# A minibinder against lumazine synthase

A leucine lay exposed among charged and polar neighbours on one helix of the target, bacterial 6,7-dimethyl-8-ribityllumazine synthase, an enzyme of riboflavin biosynthesis. A 75-residue minibinder was modelled against this surface. All structures here were computed, and each effect reflects a model's assessment of the interface rather than a measurement.

Target sequence: MPTTIRGEIQGAGLRIGIVAARFNEVVTDRLLQGALKALAEVGVREEDIEVVRVPGAFEVPFAADLLAGRGRFDAIVCLGAIVRGETQHHEFIARAVFSALQQIQLTRHIPVALGILTTDNLEQALQRSRDDTGNKGYEAARVAIECAQLHRQLG

Starting binder: SMTPKEKKRKFTNEGLDIIYAILKNAGPEYANPKNPALTKKAMRKTAKKLFPGVKGDDFEELVDASFEALESLFQ

Computed backbone of the complex, before any changes:
């Protein structure tokens, strides 16, 4: 069997930055609550979490890069909602945001977890922001923790 | 006990669950802020099913919070 390395989903001692867009605030607030729930469940202390609010998903990479550049976080969780019919440019915004977030992760060498909804309709957005383990913010927070632990092992 | 702000957040979150259930089970024409009468009728029916313990003034607050949440989604 080859050696397999995987980050544990254990958050004790980790410092997490969250960038949460406000656009579609009732949805993005639920994504934030989902992320906070996941972080608490895996042992991240409230004082080790910093939340930055930005107007919309397009501003998320700017704030994420600022947080990543400070060198004090083990991972960054990015939260937002890009829903078809909310803007004329939803596909352009999503592509620009995801590309920028990936670039930040690769250039700053810090996990940047994607908790930004890109859904075709309201039903899908509400499905993925419910208070359950299918919440995109919840999932993104767990990805951030796993990748932060992987970074500690490989870095 | 809950503050008024905490109660409003709770009802807003429950309201989003009500909207989701309407969209899934009845369709988008029953969750339309431009048709308040039809929408609130569907919200009341759905709230009784999903949150049967919410009664009286709290029930009306839940329905109002659900409609406000719906309006914010269309802005």
């Amino acid at each position: 069997m080859p050696t397999t390395i995987r980050g544990e989903i254990q958050g004790a001692g980790l410092r997490i930055g969250i960038v949460a867009a406000r656009f579609n605030e009732v949805v993005t607030d639920r994504l934030l609550q989902g992320a906070l729930k996941a972080l608490a469940e895996v042992g991240v202390r409230e004082e080790d979490i910093e939340v930055v609010r930005v107007p919309g998903a397009f501003e998320v990479p700017f704030a994420a890069d600022l947080l990543a550049g400070r060198g004090r976080f083990d991972a960054i969780v990015c939260l937002g909602a890009i829903v078809r019919g909310e803007t004329q440019h939803h596909e352009f915004i999503a592509r620009a945001v995801f590309s920028a977030l990936q670039q930040i992760q690769l250039t700053r060498h810090i996990p940047v977890a994607l908790g930004i909804l890109t859904t075709d309709n309201l039903e899908q957005a509400l499905q993925r922001s419910r208070d359950d383990t299918g919440n995109k913010g919840y999932e993104a927070a767990r990805v951030a923790i796993e990748c932060a632990q992987l970074h500690r092992q490989l870095g | 006990s809950m503050t008024p702000k905490e109660k409003k957040r709770k009802f807003t979150n429950e309201g989003l669950d009500i909207i989701y259930a309407i969209l899934k089970n009845a369709g988008p024409e029953y969750a339309n802020p431009k048709n308040p009468a039809l929408t609130k009728k569907a919200m009341r029916k759905t709230a009784k099913k999903l949150f049967p313990g919410v009664k009286g003034d709290d029930f009306e607050e839940l329905v109002d919070a659900s409609f406000e949440a719906l309006e914010s989604l269309f802005q």

That leucine, target L126, met L16, I19 and Y20 of the binder's first helix. Nearby, binder D17 paired with target R30, while L73, in the binder's C-terminal tail, rested on target V26 and L122. This design was the first baseline, and a mutant replaced the baseline only by outperforming it.

## Y20E and E71K

Binder Y20 lay across target E123, L126, Q127 and R130, while E71 had no steady contact. The predicted effect was negative. E20 kept L126 and Q127 and formed a salt bridge with R130, but lost E123, and K71 stayed out of contact. The ion pair probably could not replace the ring's broad surface.

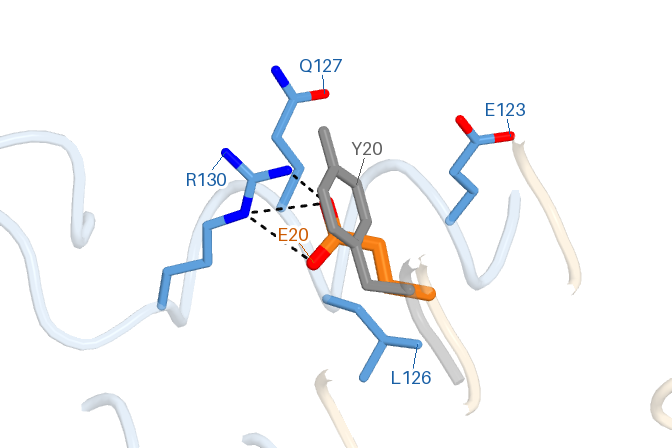
Y20E beside target E123, L126, Q127 and R130, with the old side chain gray, the new one orange and target residues blue. Only one of the repeated predictions is pictured each time, with dashes for its possible hydrogen bonds; only those that persist from model to model count as bonds in the text.

## N13T and L16V

Binder N13 grazed target R30, and L16 nestled among V26, R30 and L126. The pair had a strongly negative predicted effect, leaving no reliable binding pose. Valine may have been too short to span those residues, and both new side chains were β-branched, which helices tend to disfavor.

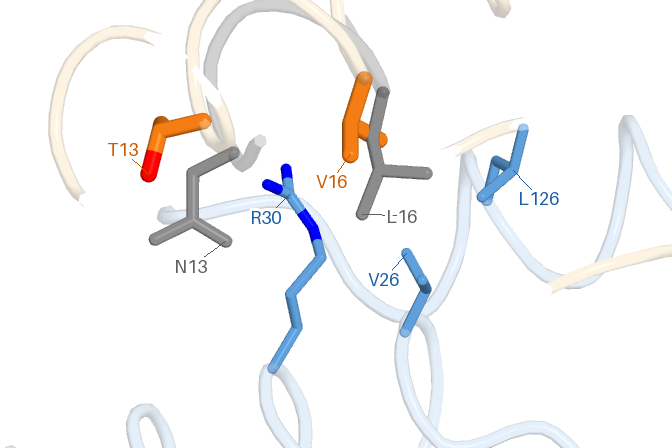
L16V and N13T with target V26, R30 and L126.

## Y20I and Q75V

These mutations replaced the tyrosine covering target E123, L126, Q127 and R130, and a terminal glutamine with no stable partner. The predicted effect was sharply negative, and the binder could not be placed with confidence. Hydrophobicity alone may not have been enough at position 20.

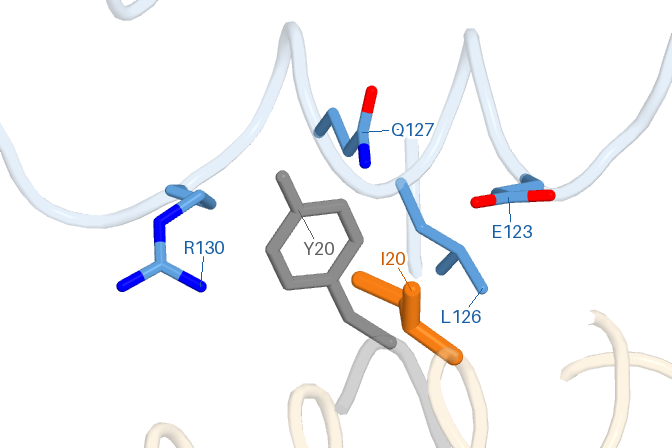
Y20I with target E123, L126, Q127 and R130.

## Y20L and L23D

Binder L23 rested on target L122 and E123, a helical turn from Y20 and its contacts around L126. Changing both was strongly negative in the prediction, with no dependable pose. Besides the loss of the ring, an aspartate facing E123 could have brought repulsion.

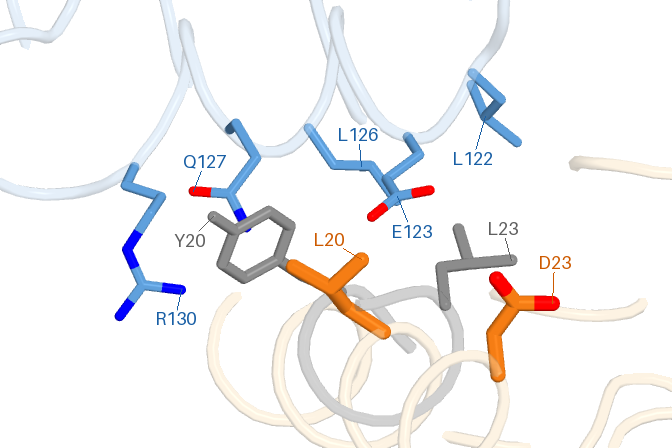
Y20L and L23D with target L122, E123, L126, Q127 and R130.

## R9M and L16M

Binder R9 only brushed target Q33, whereas L16 engaged V26, R30 and L126. A large negative effect was predicted, and the docking became uncertain. Flexible methionine perhaps filled the space less snugly than leucine, though the two mutations could not be separated.

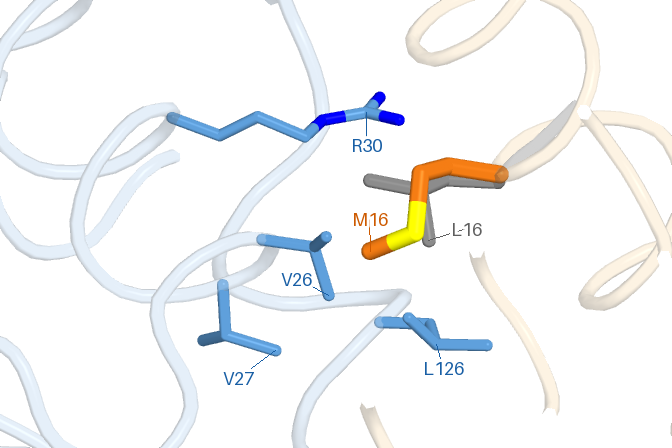
L16M with target V26, V27, R30 and L126.

## R9K and Y20Q

Here the arginine skimming target Q33 changed together with the tyrosine over L126 and its neighbours. The predicted effect was markedly negative, with no convincing complex. Lysine preserved the charge, so the missing aromatic face was the likelier cause.

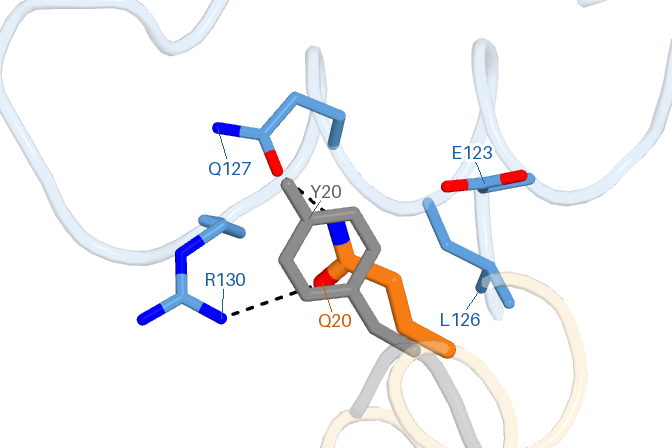
Y20Q with target E123, L126, Q127 and R130.

## L16D and L23N

Binder L16 and L23 together covered target V26, R30, L122, E123 and L126. Making both polar had a heavily negative predicted effect, and no trustworthy pose emerged. Such short polar groups would probably lose water against this patch without gaining enough in return.

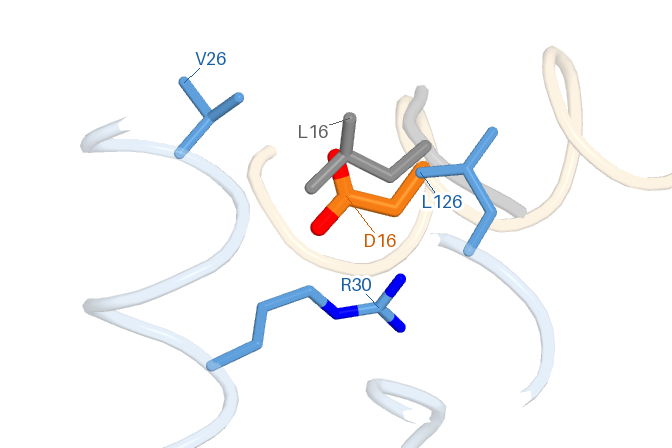
L16D, laid onto the baseline pose, with target V26, R30 and L126.

## L23I and L73N

Both leucines touched target L122, with binder L23 also reaching E123 and L73 reaching V26. The prediction was strongly negative and gave no secure placement. Asparagine seemed a poor partner for two aliphatic residues, although the altered branching at position 23 may also have mattered.

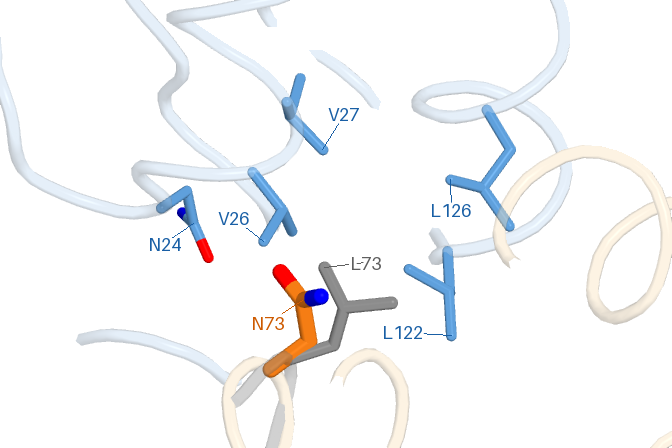
L73N, laid onto the baseline pose, with target N24, V26, V27, L122 and L126.

## R9K and Q75W

Binder R9 had only a marginal contact with target Q33, and Q75 had no steady one. The predicted effect was positive, and this mutant became the baseline.

K9 made no lasting contact, but W75 settled on target V83 and L122. Binder F74 also gained packing against target F23 and a backbone hydrogen bond to N24. The large indole probably anchored the tail, extending the interface onto the target's loops, although it was not tested alone.

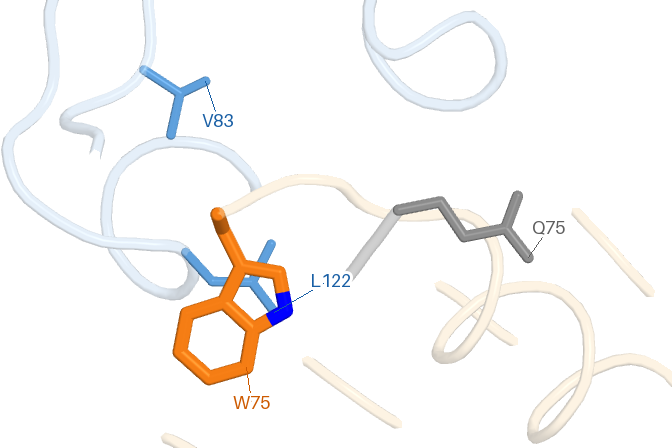
Q75W with target V83 and L122, the old binder laid onto the new pose.

## K24R and L73S

Binder K24 lightly touched target E123, while L73 sat on V26 and L122. The predicted effect was strongly negative, and the pose was no longer well defined. Arginine retained the charge, so suspicion fell on serine, too small and polar to cover that hydrophobic pair.

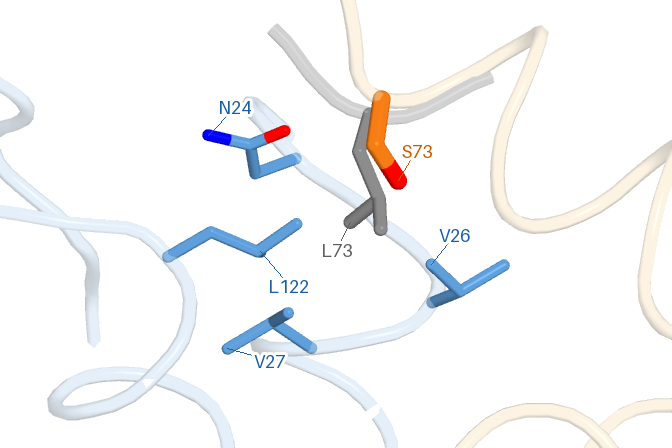
L73S, laid onto the baseline pose, with target N24, V26, V27 and L122.

## D17E and L73I

Binder D17 formed a salt bridge with target R30, and L73 contacted V26 and L122. Together the mutations had a positive predicted effect, and both entered the baseline.

E17 bridged to both R30 and R130, and I73 kept the leucine's partners, while binder L16 lost contact with target L126. Glutamate's longer reach or a closer fit of isoleucine could have explained the gain.

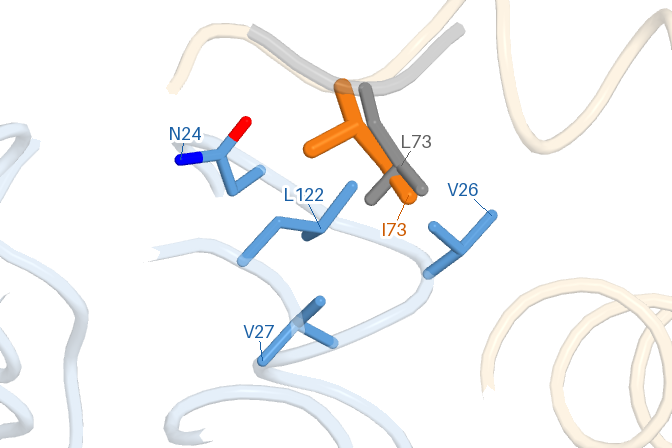
L73I with target N24, V26, V27 and L122.

## K24E and I73L

Binder K24 sat at the edge of target E123, and I73 lay against V26 and L122. This mutant's predicted effect was negative by a wide margin, with no credible pose. Leucine had served at position 73 in earlier baselines, which pointed toward repulsion between the new glutamate and E123.

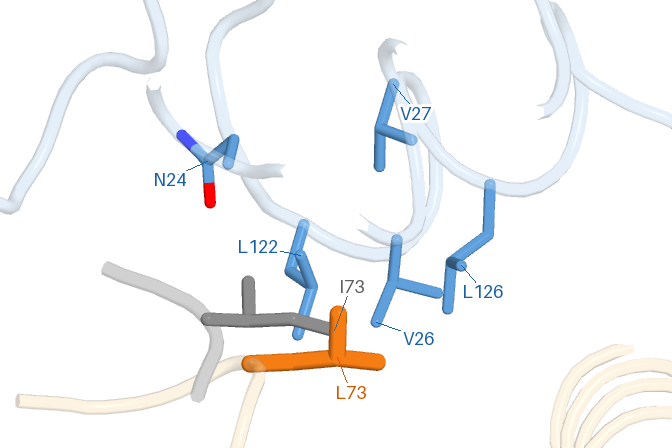
I73L with target N24, V26, V27, L122 and L126.

## E17R and Y20R

Binder E17 paired with target R30 and R130, and Y20 spanned E123, L126, Q127 and R130. Introducing two arginines had a severely negative predicted effect and left the placement unresolved. Positive charges facing the target's own arginines probably repelled them, compounding the loss of the ring.

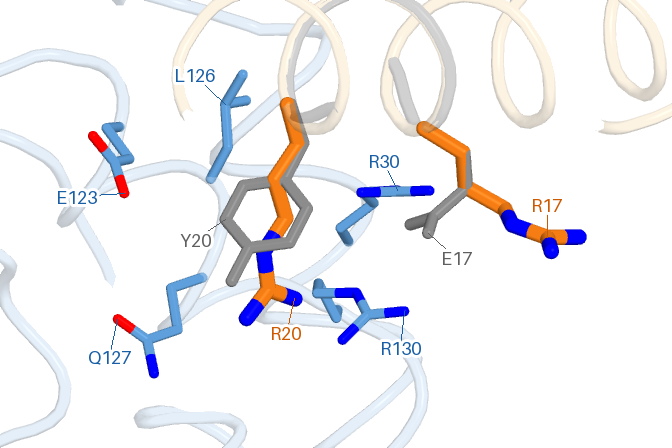
Y20R and E17R, laid onto the baseline pose, with target R30, E123, L126, Q127 and R130.

## Y20T and K24N

Both original binder residues met target E123, K24 faintly and Y20 as part of its wider footprint. Here the predicted effect was strongly negative, without a reliable pose. Threonine likely covered too little of the target helix, and asparagine removed a complementary charge.

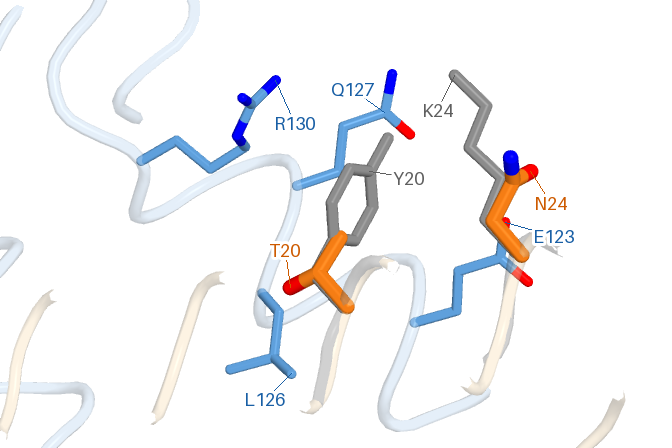
Y20T and K24N, laid onto the baseline pose, with target E123, L126, Q127 and R130.

## E17D and F74M

Binder E17 bridged target R30 and R130, while F74 leaned on F23 and made a backbone hydrogen bond to N24. The predicted effect was positive, and both mutations were carried forward.

D17 paired only with R30, and M74 kept both of the phenylalanine's interactions. Binder L16 regained target L126, while N13 lost a backbone hydrogen bond to R30. The contacts did not clearly explain the gain, but they suggested that a second salt bridge was dispensable.

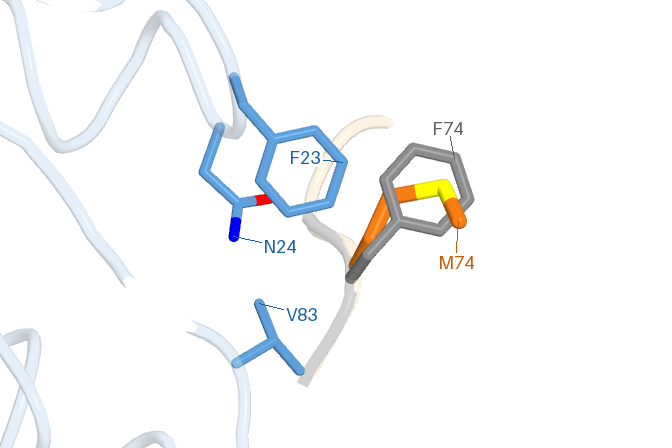
F74M with target F23, N24 and V83.

## N13W and S72M

Binder N13 barely reached target R30, and S72 skirted N24 and V26. Enlarging both produced a large negative predicted effect, and no confident pose was found. These rim positions may have lacked room for bulky side chains.

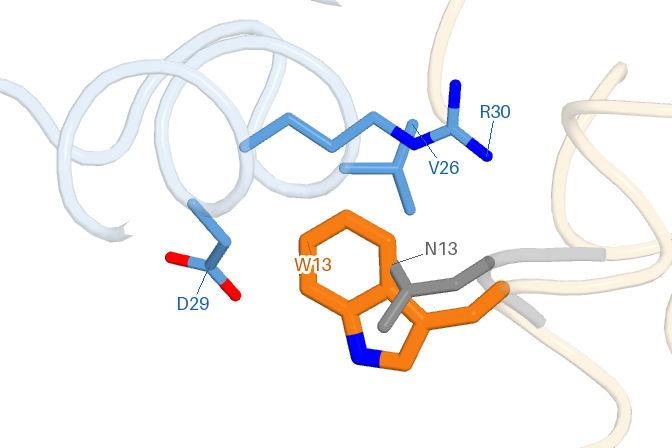
N13W with target V26, D29 and R30.

## The best design

The mutant made by E17D and F74M was the best overall, with a confidently modelled interface and predicted binding far better than the start's. It carried R9K, L73I, F74M and Q75W, with position 17 back at aspartate.

Final binder: SMTPKEKKKKFTNEGLDIIYAILKNAGPEYANPKNPALTKKAMRKTAKKLFPGVKGDDFEELVDASFEALESIMW

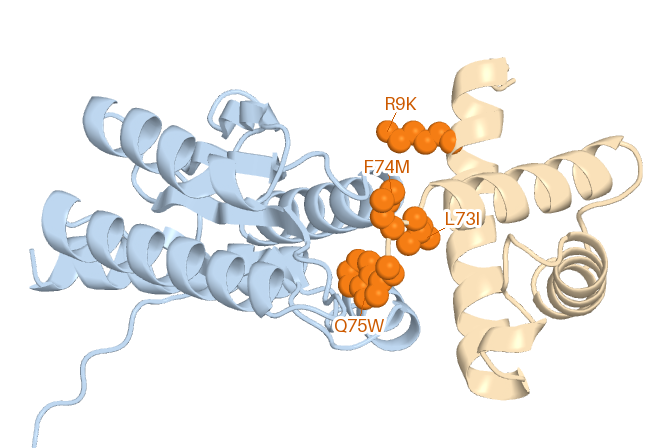
The final complex, with the target pale blue, the binder pale orange and side chains that differ from the start as orange spheres.

## What the target wanted

The predictions favored a hydrophobic helix face over target V26, L122 and L126, supplied by binder L16, I19 and L23, with T12 adding contact to V26. They also favored tyrosine at position 20, spread from target E123 to R130, and an acidic residue at 17 facing R30.

In the tail, the preference was for isoleucine or leucine at 73, a hydrophobic residue such as methionine at 74 against target F23, and tryptophan at 75. That tryptophan ended up among target N24, A81, V83, N121, L122 and A125, and hydrogen-bonded to the N121 backbone.

The predictions disfavored replacing binder L16, Y20 or L23, placing polar residues at 73, and adding bulk at 13 and 72. Positive charge facing target R30 and R130, and negative charge facing E123, also fared poorly. Because mutations always came in pairs, each single-position preference remained an inference.